User: What is the starting design, and how does it sit on its target?

The target is an EVE domain-containing protein from Streptomycetaceae: MRKRPGGEATAGWLLTCNPKTFDLESFRRSGRKLDSWRVSQLWGELATGDPFVLWLSGPRGGVVACGSLTGPARWEGTPNPAFWAEPPAPAHFVPLTVDRWLPTPLPARTIRAVPAFATATIVTMPGGRNPHRLSVTQWDHLTSMIDAID

The binder is a 66-residue minibinder: MSDFTAEEVEELIEILDDYMDEFQRTSSQEAIAADDDEEYDAFEDKFNALERALFKLQALLHELRQ

Folding the sequences together gives this model.
């Protein structure tokens, strides 16, 4: 468990994917491996080994993958530009490995129903900027739900 | 746009960051509560436009500080 100065410990990260912005379905069908993701905040706090989940945004969204970060965020040109609706400018990207793609998403509505998530920014600001923090309690609930799928 | 200083771009980023946080907090809950696909899509389109602007400003700031 990693702890930040002056705040709650961050046990894991949530990275959002808006399917209108990045065509995740086509990317997955292409056979390419997802090995980084764009972040717009907190890039100095992301560290190798930190666990993450990938969240598909929208009313039918939820957790679609989990994995771990493989390095610090770096400023670089956008990888896989054909899958972005508009090729984005260079940005911070955090390198990662996806350990598991869920066969069916863990629905956002299921996660929102867990009281521990009432304070999570993915609930209070659901279209929000990457990354979102998850506390130890939130992460424990989330991993239990993911493990129950398979 | 090429006339902006790094300090001006940094202030614009702060203003946009603050607005996006408030916009998300208020408008996303209204869109979810409406249970209306068109209203949710309008929220997403506006958020996506703001996010595109944020990434462009961050890239401009990076260039100005090279």
């Amino acid at each position: 468990m990693r702890k930040r100065p002056g705040g709650e410990a961050t046990a894991g990260w949530l990275l959002t994917c808006n399917p209108k912005t990045f065509d995740l379905e086509s990317f997955r069908r292409s056979g390419r491996k997802l090995d980084s993701w764009r972040v717009s905040q907190l890039w100095g706090e992301l560290a190798t080994g930190d666990p993450f989940v990938l969240w598909l945004s929208g009313p039918r969204g939820g957790v679609v993958a989990c994995g771990s970060l493989t390095g610090p965020a770096r400023w670089e040109g956008t990888p896989n530009p054909a899958f972005w609706a508009e090729p984005p400018a260079p940005a911070h990207f955090v390198p990662l490995t996806v350990d598991r793609w869920l066969p069916t998403p863990l629905p956002a509505r299921t996660i929102r129903a867990v009281p521990a998530f009432a304070t999570a920014t993915i609930v209070t600001m659901p279209g929000g900027r990457n990354p979102h923090r998850l506390s130890v309690t939130q992460w424990d609930h989330l991993t239990s739900m993911i493990d129950a799928i398979d | 746009m090429s006339d902006f200083t790094a300090e001006e771009v940094e202030e614009l980023i702060e203003i946009l960051d603050d607005y996006m946080d408030e916009f998300q907090r208020t408008s996303s809950q209204e869109a979810i509560a409406a249970d209306d696909d068109e209203e949710y899509d309008a929220f997403e389109d506006k958020f996506n436009a703001l996010e595109r602007a944020l990434f462009k400003l961050q890239a401009l700031l990076h260039e100005l500080r090279q």

Model: All structures and outcomes here are computed, not measured. The binder lays two helices against a surface made mostly of loops. Helix 1 follows the target's Met125 to Arg129, with binder Asp17 and Asp21 forming salt bridges to Arg129. Along helix 2, binder Tyr40 rests on target Gly58 and Pro59, Phe47 on Gly127 and Gly128, Phe55 on Arg38 to Ser40 and Ala91, and His62 on Trp75.

User: Does E63D reduce binding to the target?

Model: No, predicted binding holds. Neither glutamate nor the shorter aspartate makes lasting contact with the target from this spot late in helix 2. The starting design remains the current lead.

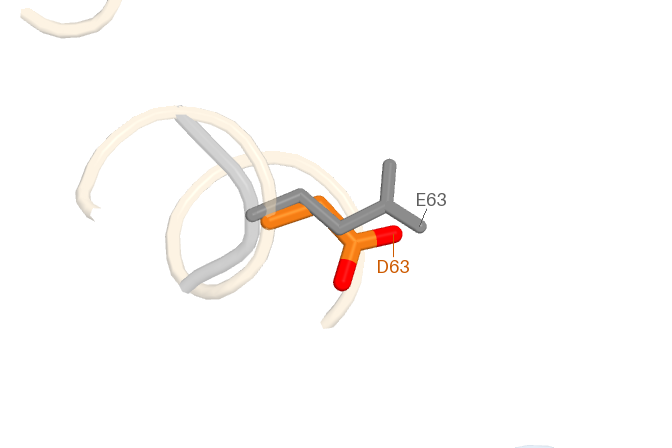
E63D, with no target residue near enough to draw; close-ups show the old side chain in gray, the new in orange and target residues in blue. These views use one predicted model apiece and draw its polar contacts as dashes; the text counts only contacts that most of the models share.

User: So if I introduce R25H, does binding go down?

Model: No, it holds steady in the model. On helix 1, Arg25 only grazes target Thr124 and Met125. Histidine adds a hydrogen bond to the Thr124 backbone, but with no net benefit, so it is not kept.

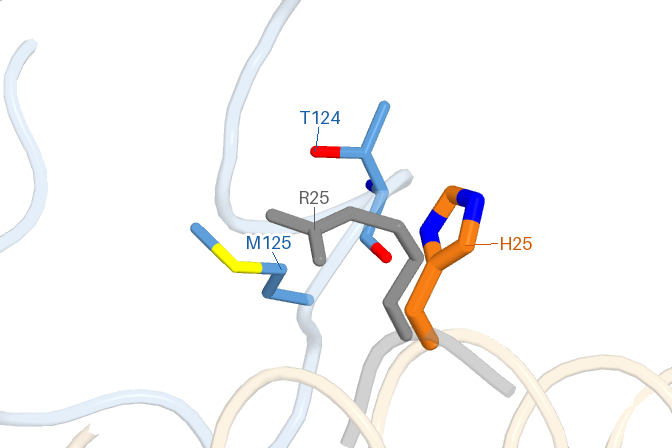
R25H beside target Thr124 and Met125.

User: Does R52N weaken the interaction?

Model: No, the predicted interaction is essentially unaffected. Arg52 on helix 2 forms a salt bridge with target Glu86, whereas asparagine just brushes target Arg38. The bridge seems dispensable, and the current lead is unchanged.

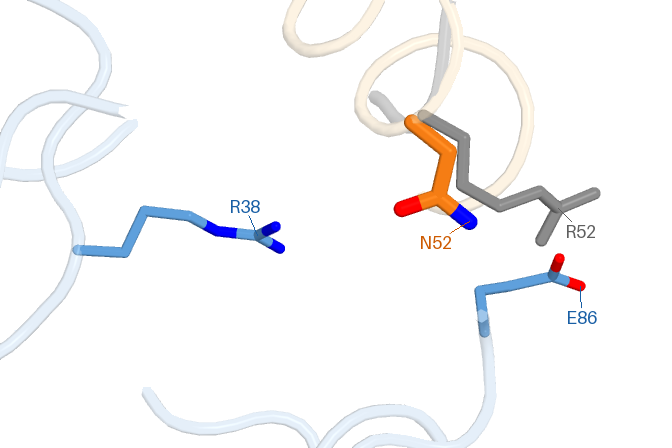
R52N with target Arg38 and Glu86.

User: How does binding shift, if at all, with Q24A?

Model: Predicted binding shifts sharply upward. Gln24 on helix 1 lies against target Met125 and hydrogen-bonds to the Gly128 backbone. Alanine gives up that bond but still touches Met125. Meanwhile, binder Arg25 settles onto Met125, and binder Glu44 gains a hydrogen bond to the target's Gly58 backbone. A small side chain probably lets the helix nestle better against the loop. This mutant becomes the current lead.

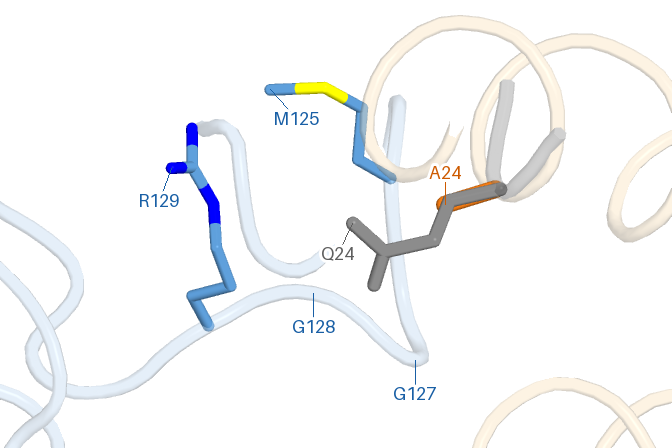
Q24A facing target Met125, Gly127, Gly128 and Arg129.

User: True or false: with D17E+R52N, the binder no longer binds as well as the current lead.

Model: False; it is predicted to bind better. Glu17 keeps the packing and salt bridge that Asp17 has with target Arg129, while Asn52 again trades the Glu86 bridge for a light touch on Arg38. R52N alone is neutral in the starting design, which hints that glutamate's longer reach helps, but D17E is not tested alone. Both substitutions enter the current lead.

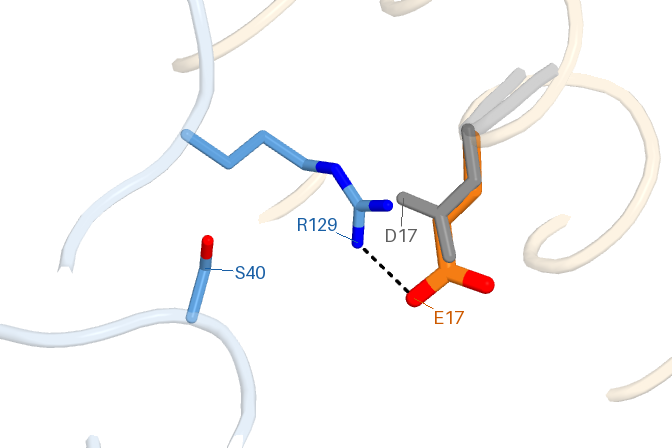
D17E with target Ser40 and Arg129.

User: For R25T+D37S, which way does binding move, if at all?

Model: Downward: predicted binding deteriorates. Arg25 leans on target Met125, which the shorter threonine hardly reaches. On helix 2, Asp37 touches target Pro59, and serine loses that contact. Either loss could be responsible, and neither substitution is kept.

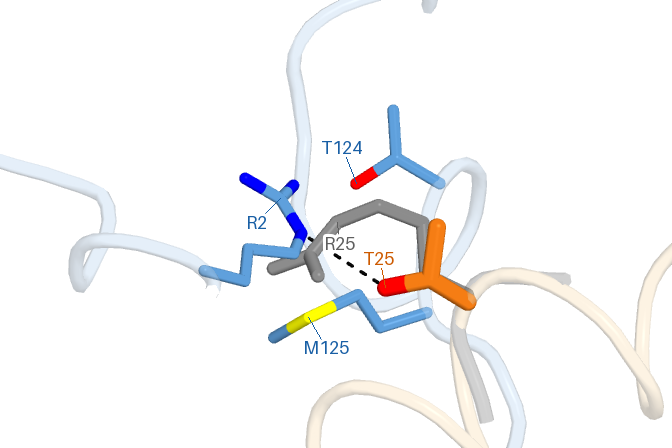
R25T with target Arg2, Thr124 and Met125.

User: Does D45E reduce binding?

Model: No, computed binding holds. Asp45 on helix 2 pairs with target Lys20, while glutamate finds no steady partner despite carrying the same charge. This salt bridge also appears to contribute little. Asp45 stays.

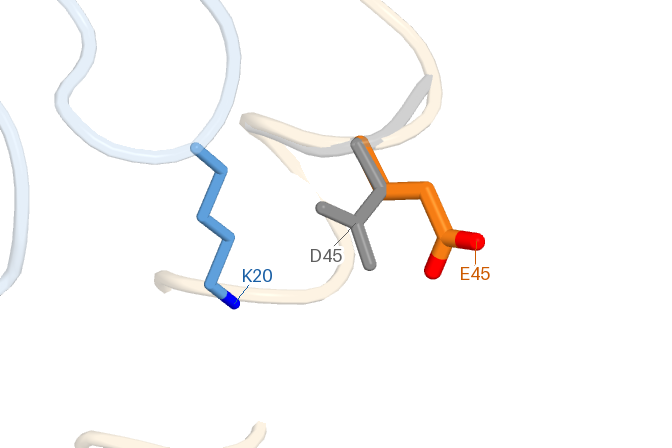
D45E near target Lys20.

User: If I introduce Y40S+L54G, does binding go down?

Model: Yes, it drops steeply in the prediction. Tyr40 covers target Gly58 and Pro59, and Leu54 lies against target Arg129; serine and glycine keep none of this. Other contacts fall away too, including binder Phe55 with target Val39. Stripping out two large side chains probably leaves gaps, and glycine may loosen helix 2, but their shares can't be separated. The pair is discarded.

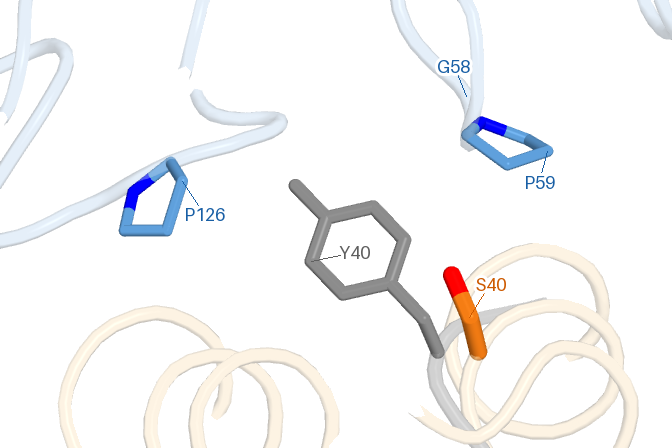
Y40S with target Gly58, Pro59 and Pro126.

User: Does Q58P weaken the interaction?

Model: Yes, it greatly weakens the predicted interaction. Binder Gln58 hydrogen-bonds to the backbone of target Ser40, and with proline the model cannot place the binder reliably. Proline lacks the amide hydrogen a helix needs, so a distorted helix 2 may matter as much as the missing bond. Gln58 stays.

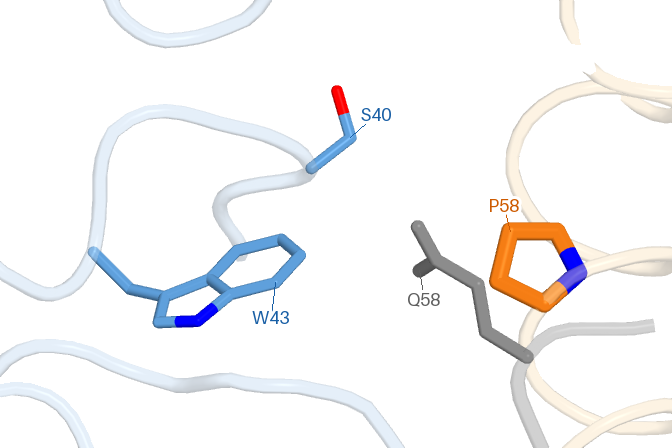
Q58P near target Ser40 and Trp43.

User: Can you tell me how binding shifts with N48S?

Model: It doesn't shift appreciably in the model. Asn48, midway along helix 2, touches and hydrogen-bonds to target Asn18, while serine bonds to target Thr21 instead. This polar patch seems to accept either small polar partner. The current lead stands.

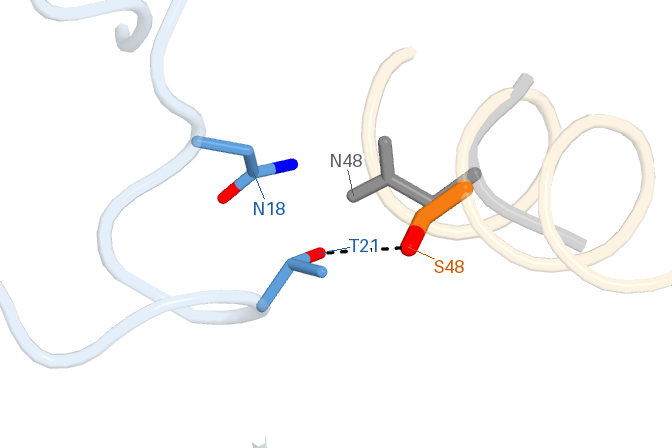
N48S with target Asn18 and Thr21.

User: True or false: E44K+L54F binds less well than the current lead.

Model: True, it is predicted to bind far less well. Glu44 on helix 2 rests on target Ser57 and bonds to the Gly58 backbone; lysine moves to Asn18 instead. At position 54, phenylalanine meets target Ser40, whereas leucine meets Arg129. Binder Ala24 also loses Met125, and Gln58 loses its Ser40 bond. A positive charge near target Lys20 or a bulky ring could each unseat the binder. Neither substitution is kept.

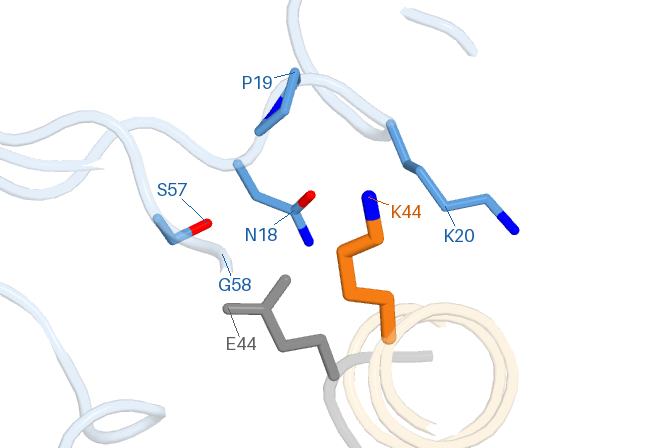
E44K with target Asn18, Pro19, Lys20, Ser57 and Gly58.

User: What is the direction of any change with R25Y+H62Y?

Model: Downward: modelled binding worsens. Tyr25 lies against target Thr124 as well as Met125, arginine's partner. Tyr62 still touches target Trp75 but lacks histidine's hydrogen bond to it, and binder Tyr40 slips from Pro59 toward Pro126. The lost bond or the added bulk may be the cost, though neither substitution is isolated. The current lead is unchanged.

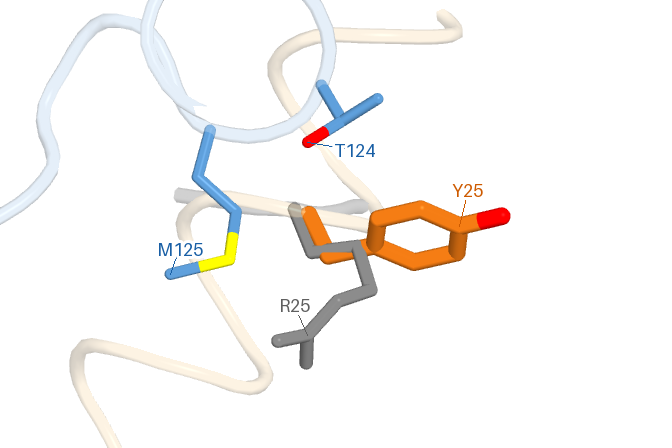
R25Y beside target Thr124 and Met125.

User: Does A24I reduce binding?

Model: Yes, it reduces predicted binding. Ala24 sits against target Met125 and Gly127, and isoleucine against Met125 and Gly128. Over on helix 2, Asp37 loses target Pro59, and Glu44 leaves Ser57 and Gly58 for Lys20. Since alanine beats both glutamine and isoleucine, space here is probably tight, with larger side chains nudging the binder out of position. Ala24 stays.

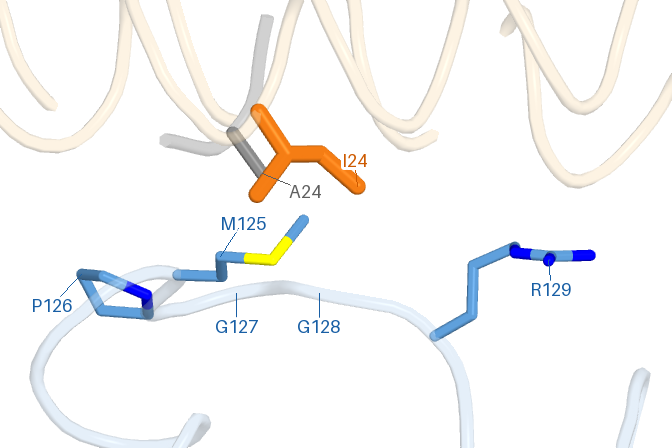
A24I facing the target loop from Met125 to Arg129.

User: And if I introduce S28G, does binding go down?

Model: No, the prediction goes up. Ser28 on helix 1 presses on target Pro126, which glycine scarcely touches. Binder Ile32 now reaches Pro126, Gln29 rests on Thr124, and Glu44 bonds to Ser57, although Gln29 loses a bond to the Val123 backbone and Leu54 leaves Arg129. Glycine usually destabilizes helices, but here the room it makes may let its neighbours fit better. This mutant becomes the current lead.

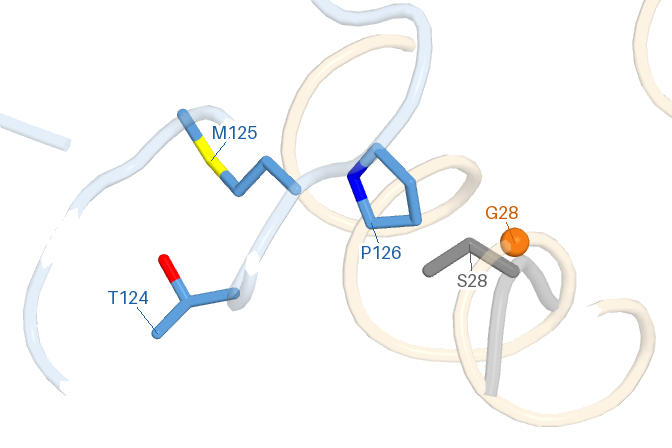
S28G with target Thr124, Met125 and Pro126.

User: Does E17M+I32V weaken the interaction?

Model: No, the modelled interaction is about the same. Methionine loses Glu17's salt bridge but still lies along target Arg129. Valine, like Ile32, contacts target Arg112 and Pro126, so a slightly smaller hydrophobic group seems sufficient. The pair is not adopted.

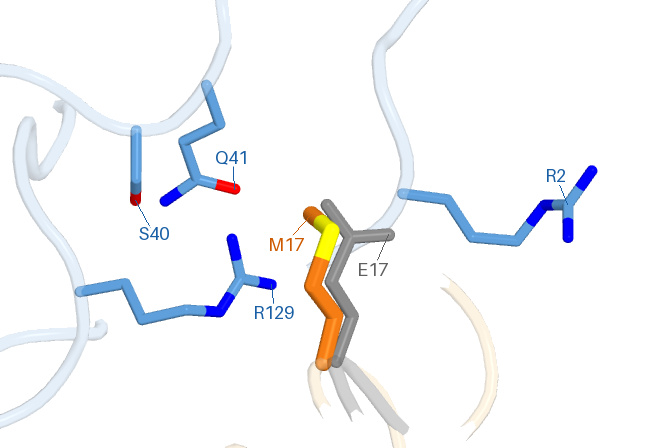
E17M with target Arg2, Ser40, Gln41 and Arg129.

User: How does binding shift with E17Q?

Model: No real shift is predicted. Glutamine has glutamate's shape without its charge, and it keeps the packing on target Arg129 while dropping the salt bridge. Binder Arg25 also leaves Met125, at no evident cost. Glu17 stays.

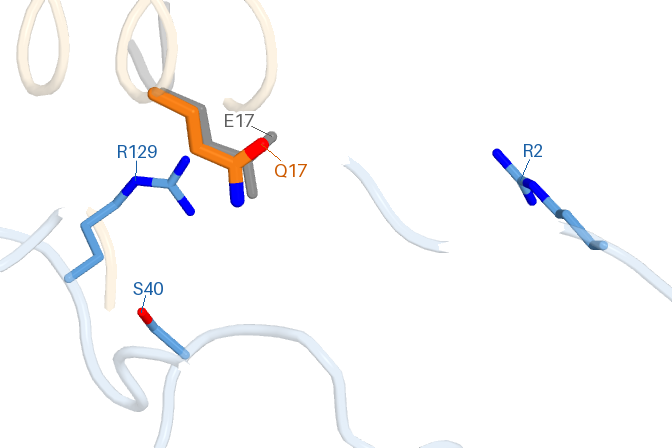
E17Q with target Arg2, Ser40 and Arg129.

User: True or false: E17M alone binds less well than the current lead.

Model: False; it is expected to bind just as well. Methionine again lies against target Arg129 without a salt bridge. With glutamate, glutamine and methionine interchangeable, reaching the arginine seems to matter more than charge. The current lead stands.

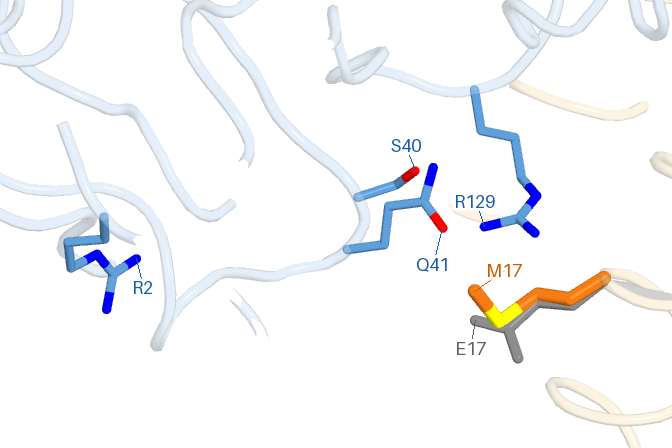
E17M near target Arg2, Ser40, Gln41 and Arg129.

User: For D41N+E44L, which way does binding move?

Model: Neither way, by the prediction. Asn41 touches target Pro59 just as aspartate does. Leu44 stays against target Ser57 but gives up glutamate's hydrogen bonds to Ser57 and the Gly58 backbone. Those bonds and both negative charges appear expendable, perhaps because nonpolar contact compensates. The pair is not carried forward.

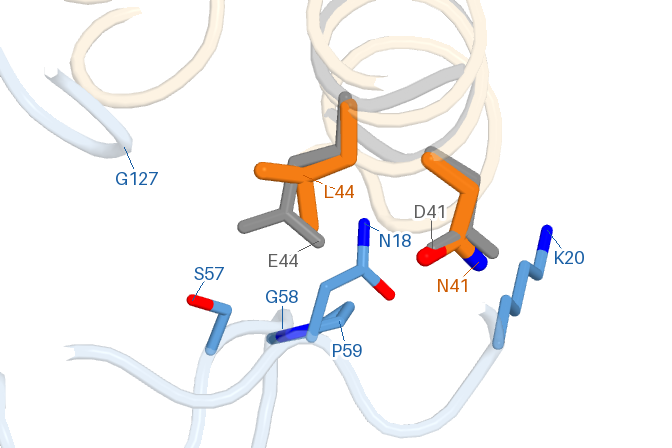
D41N+E44L with target Asn18, Lys20, Ser57, Gly58, Pro59 and Gly127.

User: Which design comes out best overall, and what does this target want from a binder?

Model: The best carries D17E+Q24A+S28G+R52N. It has a confidently modelled interface and is predicted to bind far better than the starting design.

Its sequence is: MSDFTAEEVEELIEILEDYMDEFARTSGQEAIAADDDEEYDAFEDKFNALENALFKLQALLHELRQ

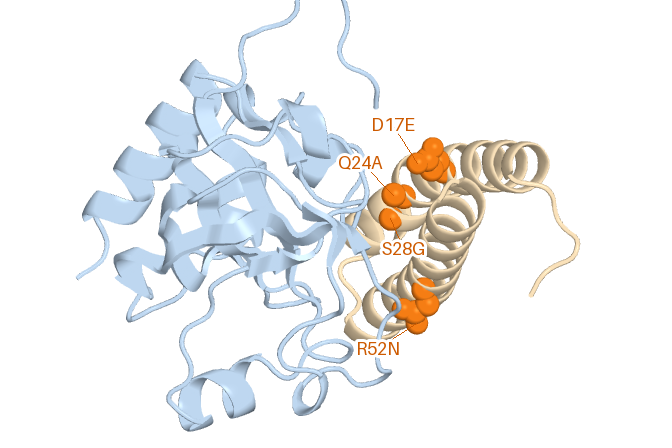
The final complex, with the target in pale blue, the binder in pale orange and side chains that differ from the start as orange spheres.

Above all, the predictions favor small residues where helix 1 meets the target's Met125 to Gly128: alanine at binder position 24 and glycine at 28. Around them, they favor a long side chain at 17, charged or not, against target Arg129, and isoleucine or valine at 32 against Arg112 and Pro126. Binder Met20 and Asp21 also meet Arg129, but are untested.

On helix 2, the best model has Tyr40 over target Gly58 and Pro59, Gln58 bonded to the Ser40 backbone, and His62 bonded to Trp75. Binder Phe47 and Phe55 supply broad aromatic contact, though neither is varied. Positions 41, 45, 48, 52 and 63 tolerate the polar replacements tried, and the salt bridges from 17, 45 and 52 look optional.

The predictions argue against bulk at 24 and proline at 58. On evidence from paired substitutions only, they also discourage shrinking 25 and 37, serine at 40, lysine at 44, glycine or phenylalanine at 54, and tyrosines at 25 and 62. Overall, they favor a close fit to the target's loops over additional polar bonds.